# Binding the HTH luxR-type domain-containing protein from Amycolatopsis

## The landmark phenylalanine and its surroundings

The most distinctive residue of this site is a phenylalanine on a target helix, a broad aromatic surface that several binder side chains share. The target is the HTH luxR-type domain-containing protein from Amycolatopsis, and the binder is a 64-residue minibinder.

Target sequence: MIRLVLAGSFTVDAADLKKLLSVAPDIETVEVVGSVDHLCLLAKAGRPMTTLLYAELSEPDIAAAARALAGLDERNTLIVVVESATVAKVRSVLQAGARGIVLPDSPVEELLTAVRAVAAGHPFVPAPFLTSLGERLFTVTAQAGRRRGGHRLTPRELEVLRVMAVGLPNSEIAKKLFISEATARSHVLSILRKLRARNRTEAVANAYRDGLLATEYLLPTATE

Starting binder sequence: SPKKIIKELEEAYKKGPEAFKNAVLNLFEYYQNLGEEEREKQLKVFVKYMSKHIEEIKVLLEEL

Here is the predicted structure of the unmutated complex.
């Protein structure tokens, strides 16, 4: 059974929100408070509570609320309502100690999902944020490729790079990979250009610096 | 294969924040090479993983 608290600066909608959330059978109580002092008074009643915080607060103010709740019982949890789920905002809210994030226009079913997840010890972030995180990661990988003046190495070029890192000449790379010496030379030249290296030693050094050799264990085996 | 991806991300996380970030970035570079349908399928696996792992989200957010 979940003890839920709605906190912050409310209008007439707080009573309606309380009514809507109270229909859930796993929510024991829904309390509405207007201040941190009242929030702390409720938390001293002994049982852990989940707080939905409806206020645009700074990171220090969110941290203060989270510390006050955790100081009374570590199982007290905080969900913050934010105007937008940007990477920067989500970072600041989670770093301040909140376990969940929802949007002001989140439907009641999403609010209930967030409350249940956080009360069970899981984080909650809105689906649009997870989509935005993926888009940001695609952007970062594209920009990294442009800044290095090249393009990502092909799977074959990575294979050649690994053999280059051993120190083998083009003739031995060709033998090891069962390709012509001309083909091996072409791959080596492409690797030098993509890594912006003047020679093989510099290419290998650049590859270690940029994580290309250190991260190859982590590629899903390209056998898929 | 989705189980392999999750296992490799978990191994990278154990090595430290830098290893985890590099693993995610390399995975997303790999995703850029997939066909649209397969990329969408693989991204769903990653998002499902991240939704369960608050500390991994925090690591990525520190660098983004």

That phenylalanine is the target's F138. In the starting design, the binder's F28, Y31, Q32 and R39 all lie against it. F28 also meets the target's G134 and L137, while V24 and F46 reach L137. At the other end of the interface, the binder's I54 sits near the target's L94 and P123, and L61 near V87, V90, R91 and F129.

Every structure and every binding outcome on this page is computed; none is measured. In each round, replacements are made on the running best and compared with it.

## F28 on helix 2 and L61 on helix 4

Round 1 makes F28E + L61A. F28 rests on the target's G134, L137 and F138; L61 covers V87, V90, R91 and F129, with a backbone hydrogen bond to R91. The predicted consequence of F28E + L61A for complex formation is a loss, and the running best stays. The variant's pose is too uncertain to read contacts from. A likely reason is that E28 puts charge on a greasy surface while A61 gives up most of a hydrophobic side chain.

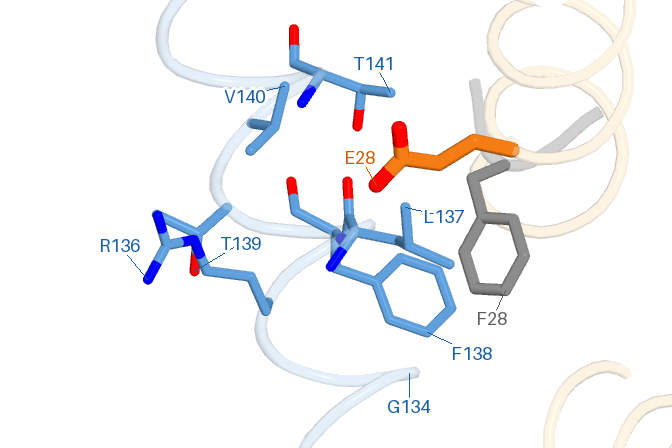
F28E near the target's G134, L137 and F138, laid onto the earlier design's pose, with the old side chain gray, the new one orange and the target blue. These views use one predicted model apiece and draw its polar contacts as dashes; some don't hold up in repeat predictions, and the text doesn't count them.

Round 2 makes I5Q + K58R + L61I. I5, on helix 1, has no steady contact with the target; K58 lies along the target's L94; L61 is as before. I5Q + K58R + L61I is expected to weaken the complex, so it is not kept. No reliable pose is available, and the contacts leave the result unexplained.

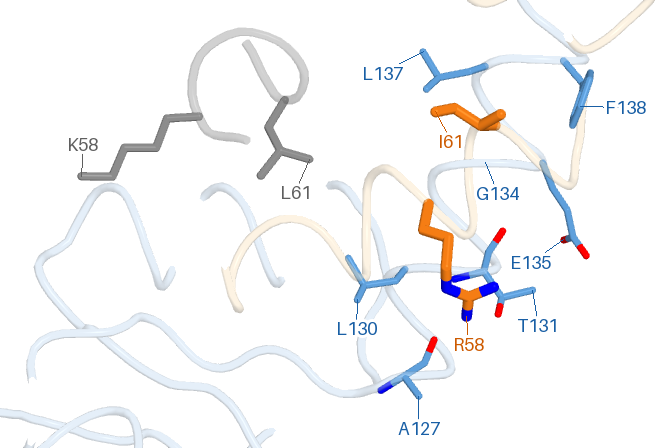
L61I and K58R laid onto the earlier design's pose, with the target's A127, L130, G134 and L137 among the residues drawn.

Round 3 makes E8Y + F28E. E8, on helix 1, is clear of the target, and F28 is in its place over G134, L137 and F138. Against the target, the E8Y + F28E variant is predicted to perform worse than the running best, which is retained. The new contacts cannot be trusted, but a charged E28 beside L137 and F138 again offers a plausible reason.

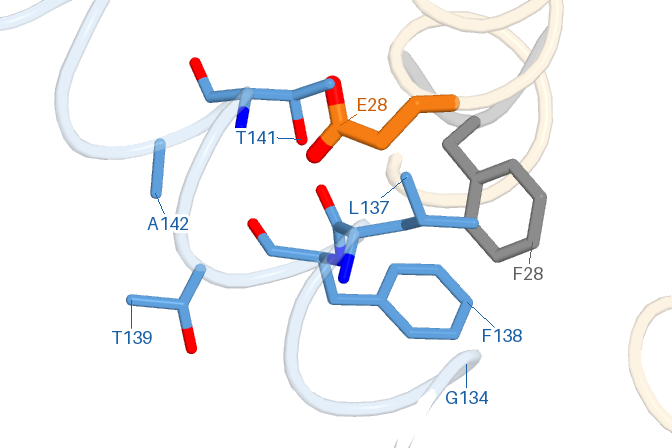
F28E laid onto the earlier design's pose, near the target's G134, L137, F138 and T141.

## The outer faces of helices 1 and 2

Round 4 makes K4E + Y30E. K4 is on helix 1 and Y30 on helix 2, and neither steadily touches the target. If K4E + Y30E is made, the binder is predicted to bind the target far better, and both replacements join the running best. E4 and E30 still make no steady contact. The pose shifts: Q32 gains the target's A142 but leaves the face of F138, L43 reaches G134, and I57 reaches F129. These changes accompany the gain without showing which replacement causes it.

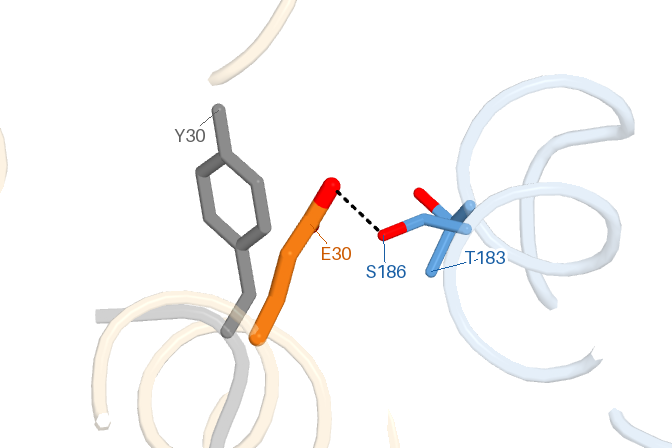
Y30E with the old binder laid onto the new pose, and the target's T183 and S186 drawn.

Round 5 makes E8I + L61I. E8 has no steady target contact, and L61 now packs only on R91. For E8I + L61I, the predicted affinity change is a loss, and the running best is unchanged. I61 actually touches more, covering V87, R91 and F129 with a backbone hydrogen bond to R91, and I57 gains V125. The contacts therefore do not explain the result.

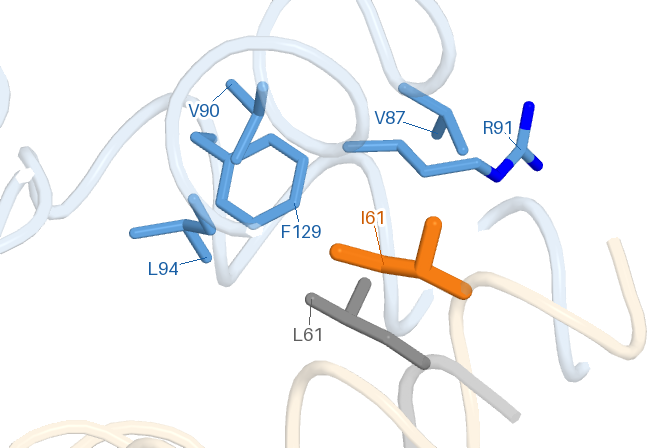
L61I beside the target's V87, V90, R91, L94 and F129.

Round 6 makes A19W + N26F + V47W + L61F. A19 and N26, on helix 2, are free of steady target contact; V47, on helix 3, packs on L130, and L61 on R91. The predicted consequence for complex formation is a large loss, and the set is dropped. No dependable pose emerges. Four aromatic rings replacing smaller side chains may simply be too much bulk, though the round cannot single one out.

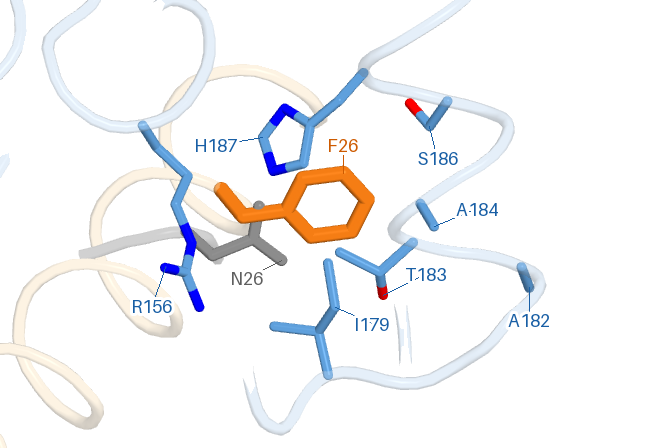
N26F laid onto the earlier design's pose, near the target's R156, I179, T183 and H187.

## Helix 4 and the C-terminal tail

Round 7 makes S51Q + I57V + L61I. S51, on helix 3, only grazes the target's L130; I57 packs on F129 and L130; L61 packs on R91. S51Q + I57V + L61I is expected to weaken the complex, so it is set aside. Q51 now rests on L130, V57 keeps L130 but loses F129, I61 exchanges R91 for F129, and L60 picks up L133. The smaller V57 may cost some hydrophobic cover, but the round does not isolate it.

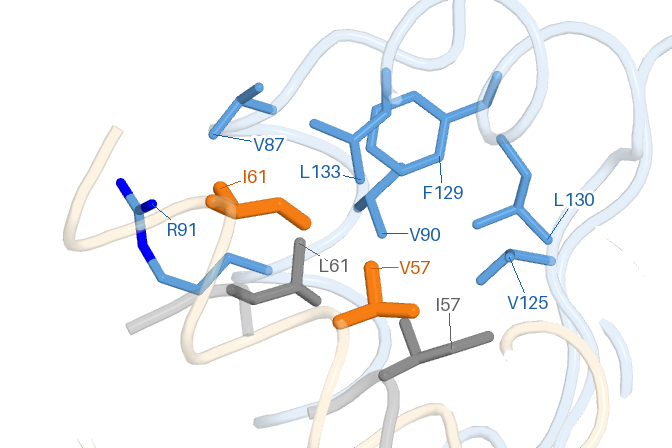
L61I and I57V beside the target's V87, R91, V125, F129 and L130.

Round 8 makes N26F + F46Y + L64Y. N26 has no steady contact. F46 packs on G134 and L137, and L64, in the tail, packs on V87, L133, R136 and V140 with a backbone hydrogen bond to R136. Against the target, the N26F + F46Y + L64Y variant is predicted to perform far worse than the running best, which carries on. The pose is unreliable; one possibility is that the added hydroxyl groups of Y46 and Y64 sit poorly in largely hydrophobic surroundings.

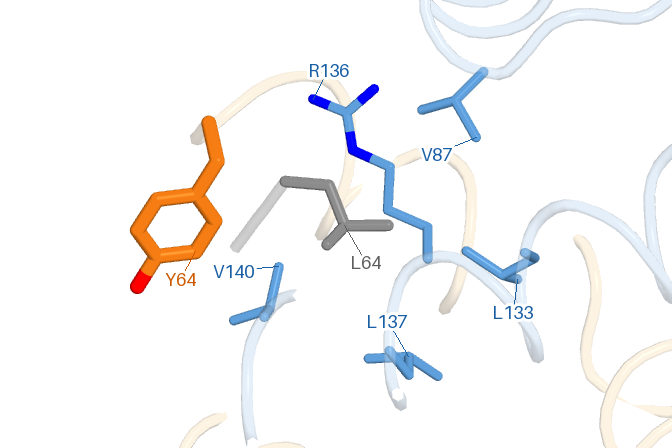
L64Y laid onto the earlier design's pose, near the target's V87, L133, R136, L137 and V140.

## The loop facing H122 and P123

Round 9 makes S1G + Q42L + I54S + E55D. S1 and Q42 have no steady target contact, while I54 and E55, in the loop before helix 4, both pack on P123. If this set is made, the binder is predicted to bind the target better, and all four replacements are carried forward. L42 now packs on F138. The side chain of S54 hydrogen-bonds to the backbone of P123, and D55 hydrogen-bonds to H122. Q32 returns to the face of F138 but loses its hydrogen bonds to the F138 backbone and T141; L43 and V47 gain T131, and I57 loses F129. Leucine's greasy side chain suits F138, a likely contributor among several.

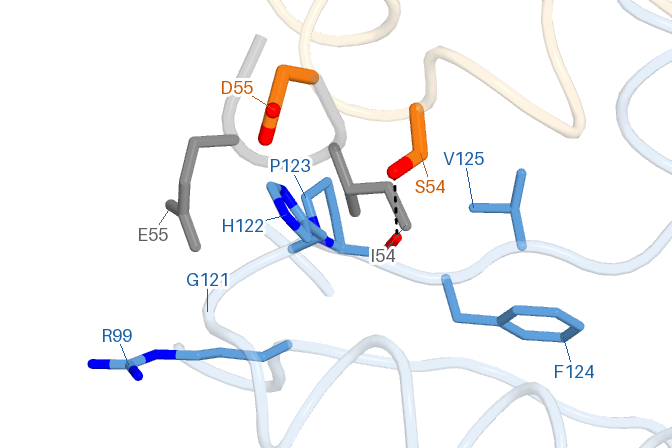
I54S and E55D near the target's H122, P123, F124 and V125.

Round 10 makes N33W + S54T + L64Y. N33 is free of steady contact; S54 has its P123 contacts; L64 packs on V87, R136 and V140 and makes a backbone hydrogen bond to R91. For N33W + S54T + L64Y, the predicted affinity change is a loss, and the running best holds. W33 lands on R193 and K194, T54 reproduces the contacts of S54, and Y64 keeps the R91 bond but swaps V87 and R136 for L137. L25 gains T141 and N26 gains P155. The extra contacts do not explain the loss.

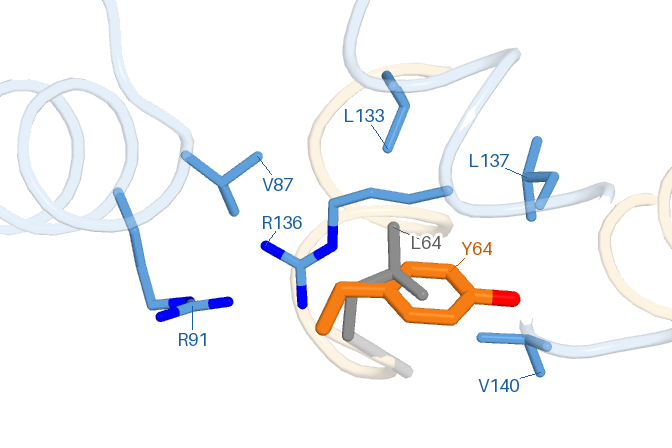
L64Y with the old binder laid onto the new pose, near the target's V87, R91, R136, L137 and V140.

## The tail and the outer side of helix 2

Round 11 makes F20H + L64V. F20, on helix 2, makes no steady target contact, and L64 is as in the previous round's starting point. The predicted consequence for complex formation is a large loss, so neither replacement stays. The pose is not dependable. Since F20 is away from the target, the more polar H20 might disturb the binder itself, but this is unproven.

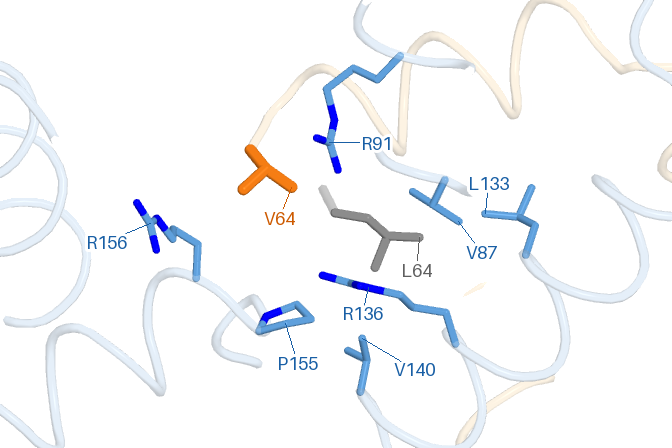
L64V laid onto the earlier design's pose, near the target's V87, R91, L133, R136 and V140.

Round 12 makes E29A + N33H + L60M. E29 packs on T141, N33 has no steady contact, and L60 lightly meets L133. E29A + N33H + L60M is expected to weaken the complex greatly, and the running best remains. Contacts cannot be read with confidence. A29 removes a negative charge from a region where the target has several arginines, which may matter.

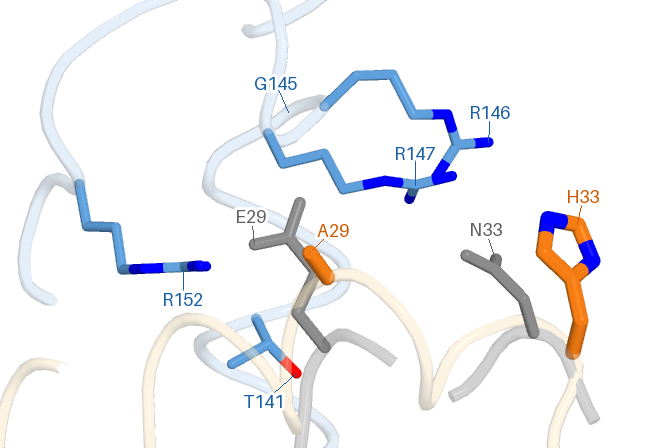
E29A and N33H laid onto the earlier design's pose, near the target's T141, R146, R147 and R152.

Round 13 makes L61I + E63A + L64V. L61 packs on F129, E63 has no steady contact, and L64 covers V87, R136 and V140 with a backbone hydrogen bond to R91. Against the target, the L61I + E63A + L64V variant is predicted to perform better than the running best, and all three replacements are kept. I61 touches R91 and F129 and makes a backbone hydrogen bond to R91. A63 lightly meets V140. V64 packs on L133, R136, L137 and V140, and its backbone bond moves to R136. Compact hydrophobic side chains seem to suit this end, at least in combination.

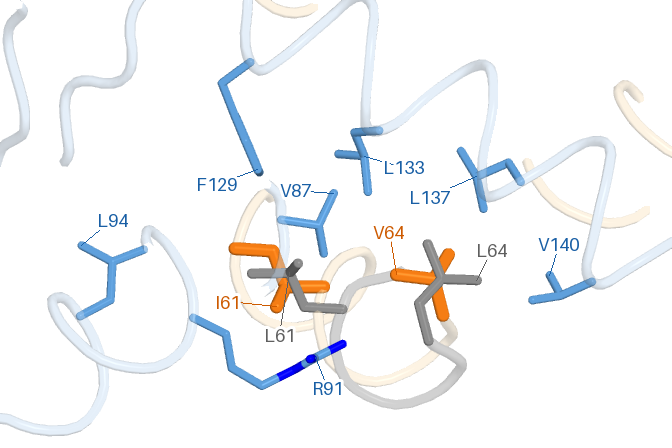
L64V and L61I near the target's V87, R91, F129, L133, L137 and V140.

Round 14 makes Q32S + S51Q. Q32 packs on F138 and A142, and S51 skims L130. If Q32S + S51Q is made, the binder is predicted to bind about equally well, and the running best is left as it was. S32 keeps A142 but loses F138, Q51 lightly meets A127 and L130, and E29 gains a backbone hydrogen bond to T141. The gains may offset the shorter reach of serine.

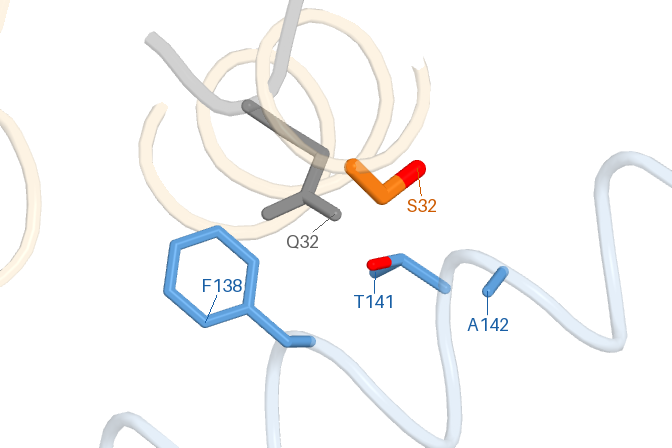
Q32S near the target's F138, T141 and A142.

## F28 again, with the loop and I57

Round 15 makes F28L + E30Q + D55N. F28 packs on G134, L137 and F138; E30 makes no steady contact; D55 packs on and hydrogen-bonds to H122. For F28L + E30Q + D55N, the predicted affinity change is a large loss, and the set is not adopted. L28 keeps L137 and F138 but loses G134, Q30 remains out of contact, and N55 leaves H122 for P123. Q32 gains a hydrogen bond to the F138 backbone and I57 gains L130, while L43 loses T131. Losing the aromatic ring at position 28 is one likely cost; losing the charge at 55 is another.

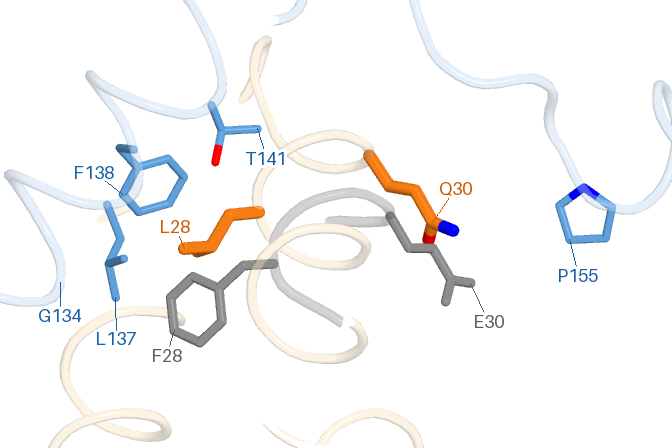
F28L and E30Q near the target's G134, L137, F138, T141 and P155.

Round 16 makes F28I + S54R + I57Y. F28 is in its usual place, S54 packs on P123 and hydrogen-bonds to its backbone, and I57 packs on P123, V125 and F129. The predicted consequence for complex formation is a large loss, and the running best stands. No trustworthy pose shows why, though I28 again lacks the aromatic ring.

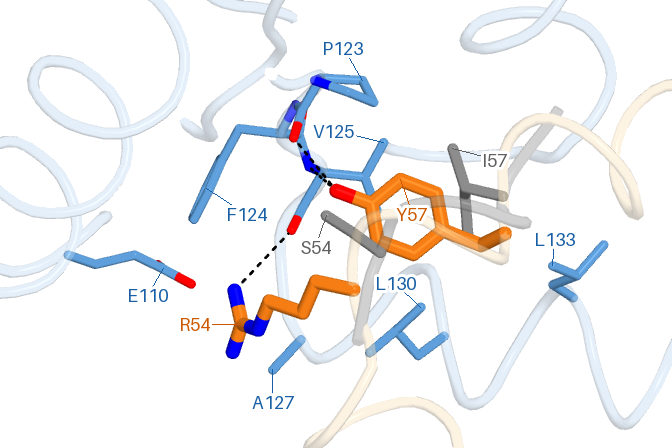
I57Y and S54R laid out near the target's P123, F124, V125, F129-side neighbor L130 and L133.

## The finished interface

The overall best is the round 13 design, which carries S1G, K4E, Y30E, Q42L, I54S, E55D, L61I, E63A and L64V. It is predicted to bind far better than the starting design.

Final binder sequence: GPKEIIKELEEAYKKGPEAFKNAVLNLFEEYQNLGEEEREKLLKVFVKYMSKHSDEIKVLIEAV

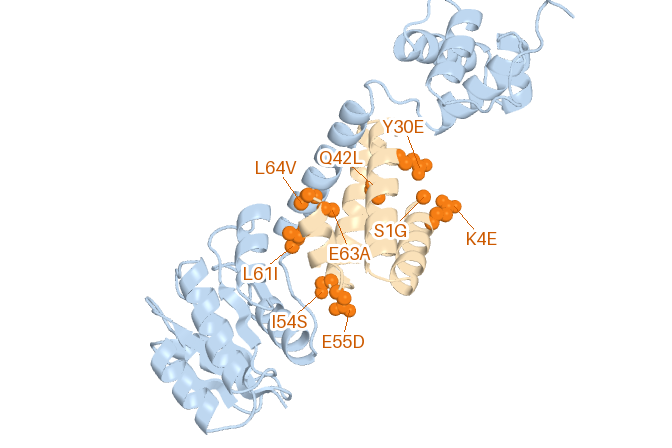
The whole final complex, with the target pale blue, the binder pale orange and the side chains that differ from the start as orange spheres.

## What this target wants from a binder

The predictions favor a hydrophobic center around the target's L137 and F138. F28 is its anchor: glutamate, leucine and isoleucine there all appear only in losing sets, so an aromatic looks preferable, although other replacements always came along. V24, F46 and L42 add greasy cover, and L43, V47 and M50 extend it to T131 and L130.

At the edges, polar groups have a place. S54 and D55 meet P123 and H122, and E29 forms a modelled salt bridge with R148. Q32 seems more tolerant, since serine there, alongside S51Q, is predicted to cost little.

At the far end, I57, I61 and V64 supply compact hydrophobic contacts. The case for I61 and V64 rests on their joint appearance with A63: L61I also occurs in three losing sets, and L64V in one.

What to avoid, on these predictions, is charge at position 28 and, more tentatively, large aromatics at positions 26 and 64. The large gain from K4E + Y30E is a reminder that residues outside the interface can matter too, even when the contacts do not say why.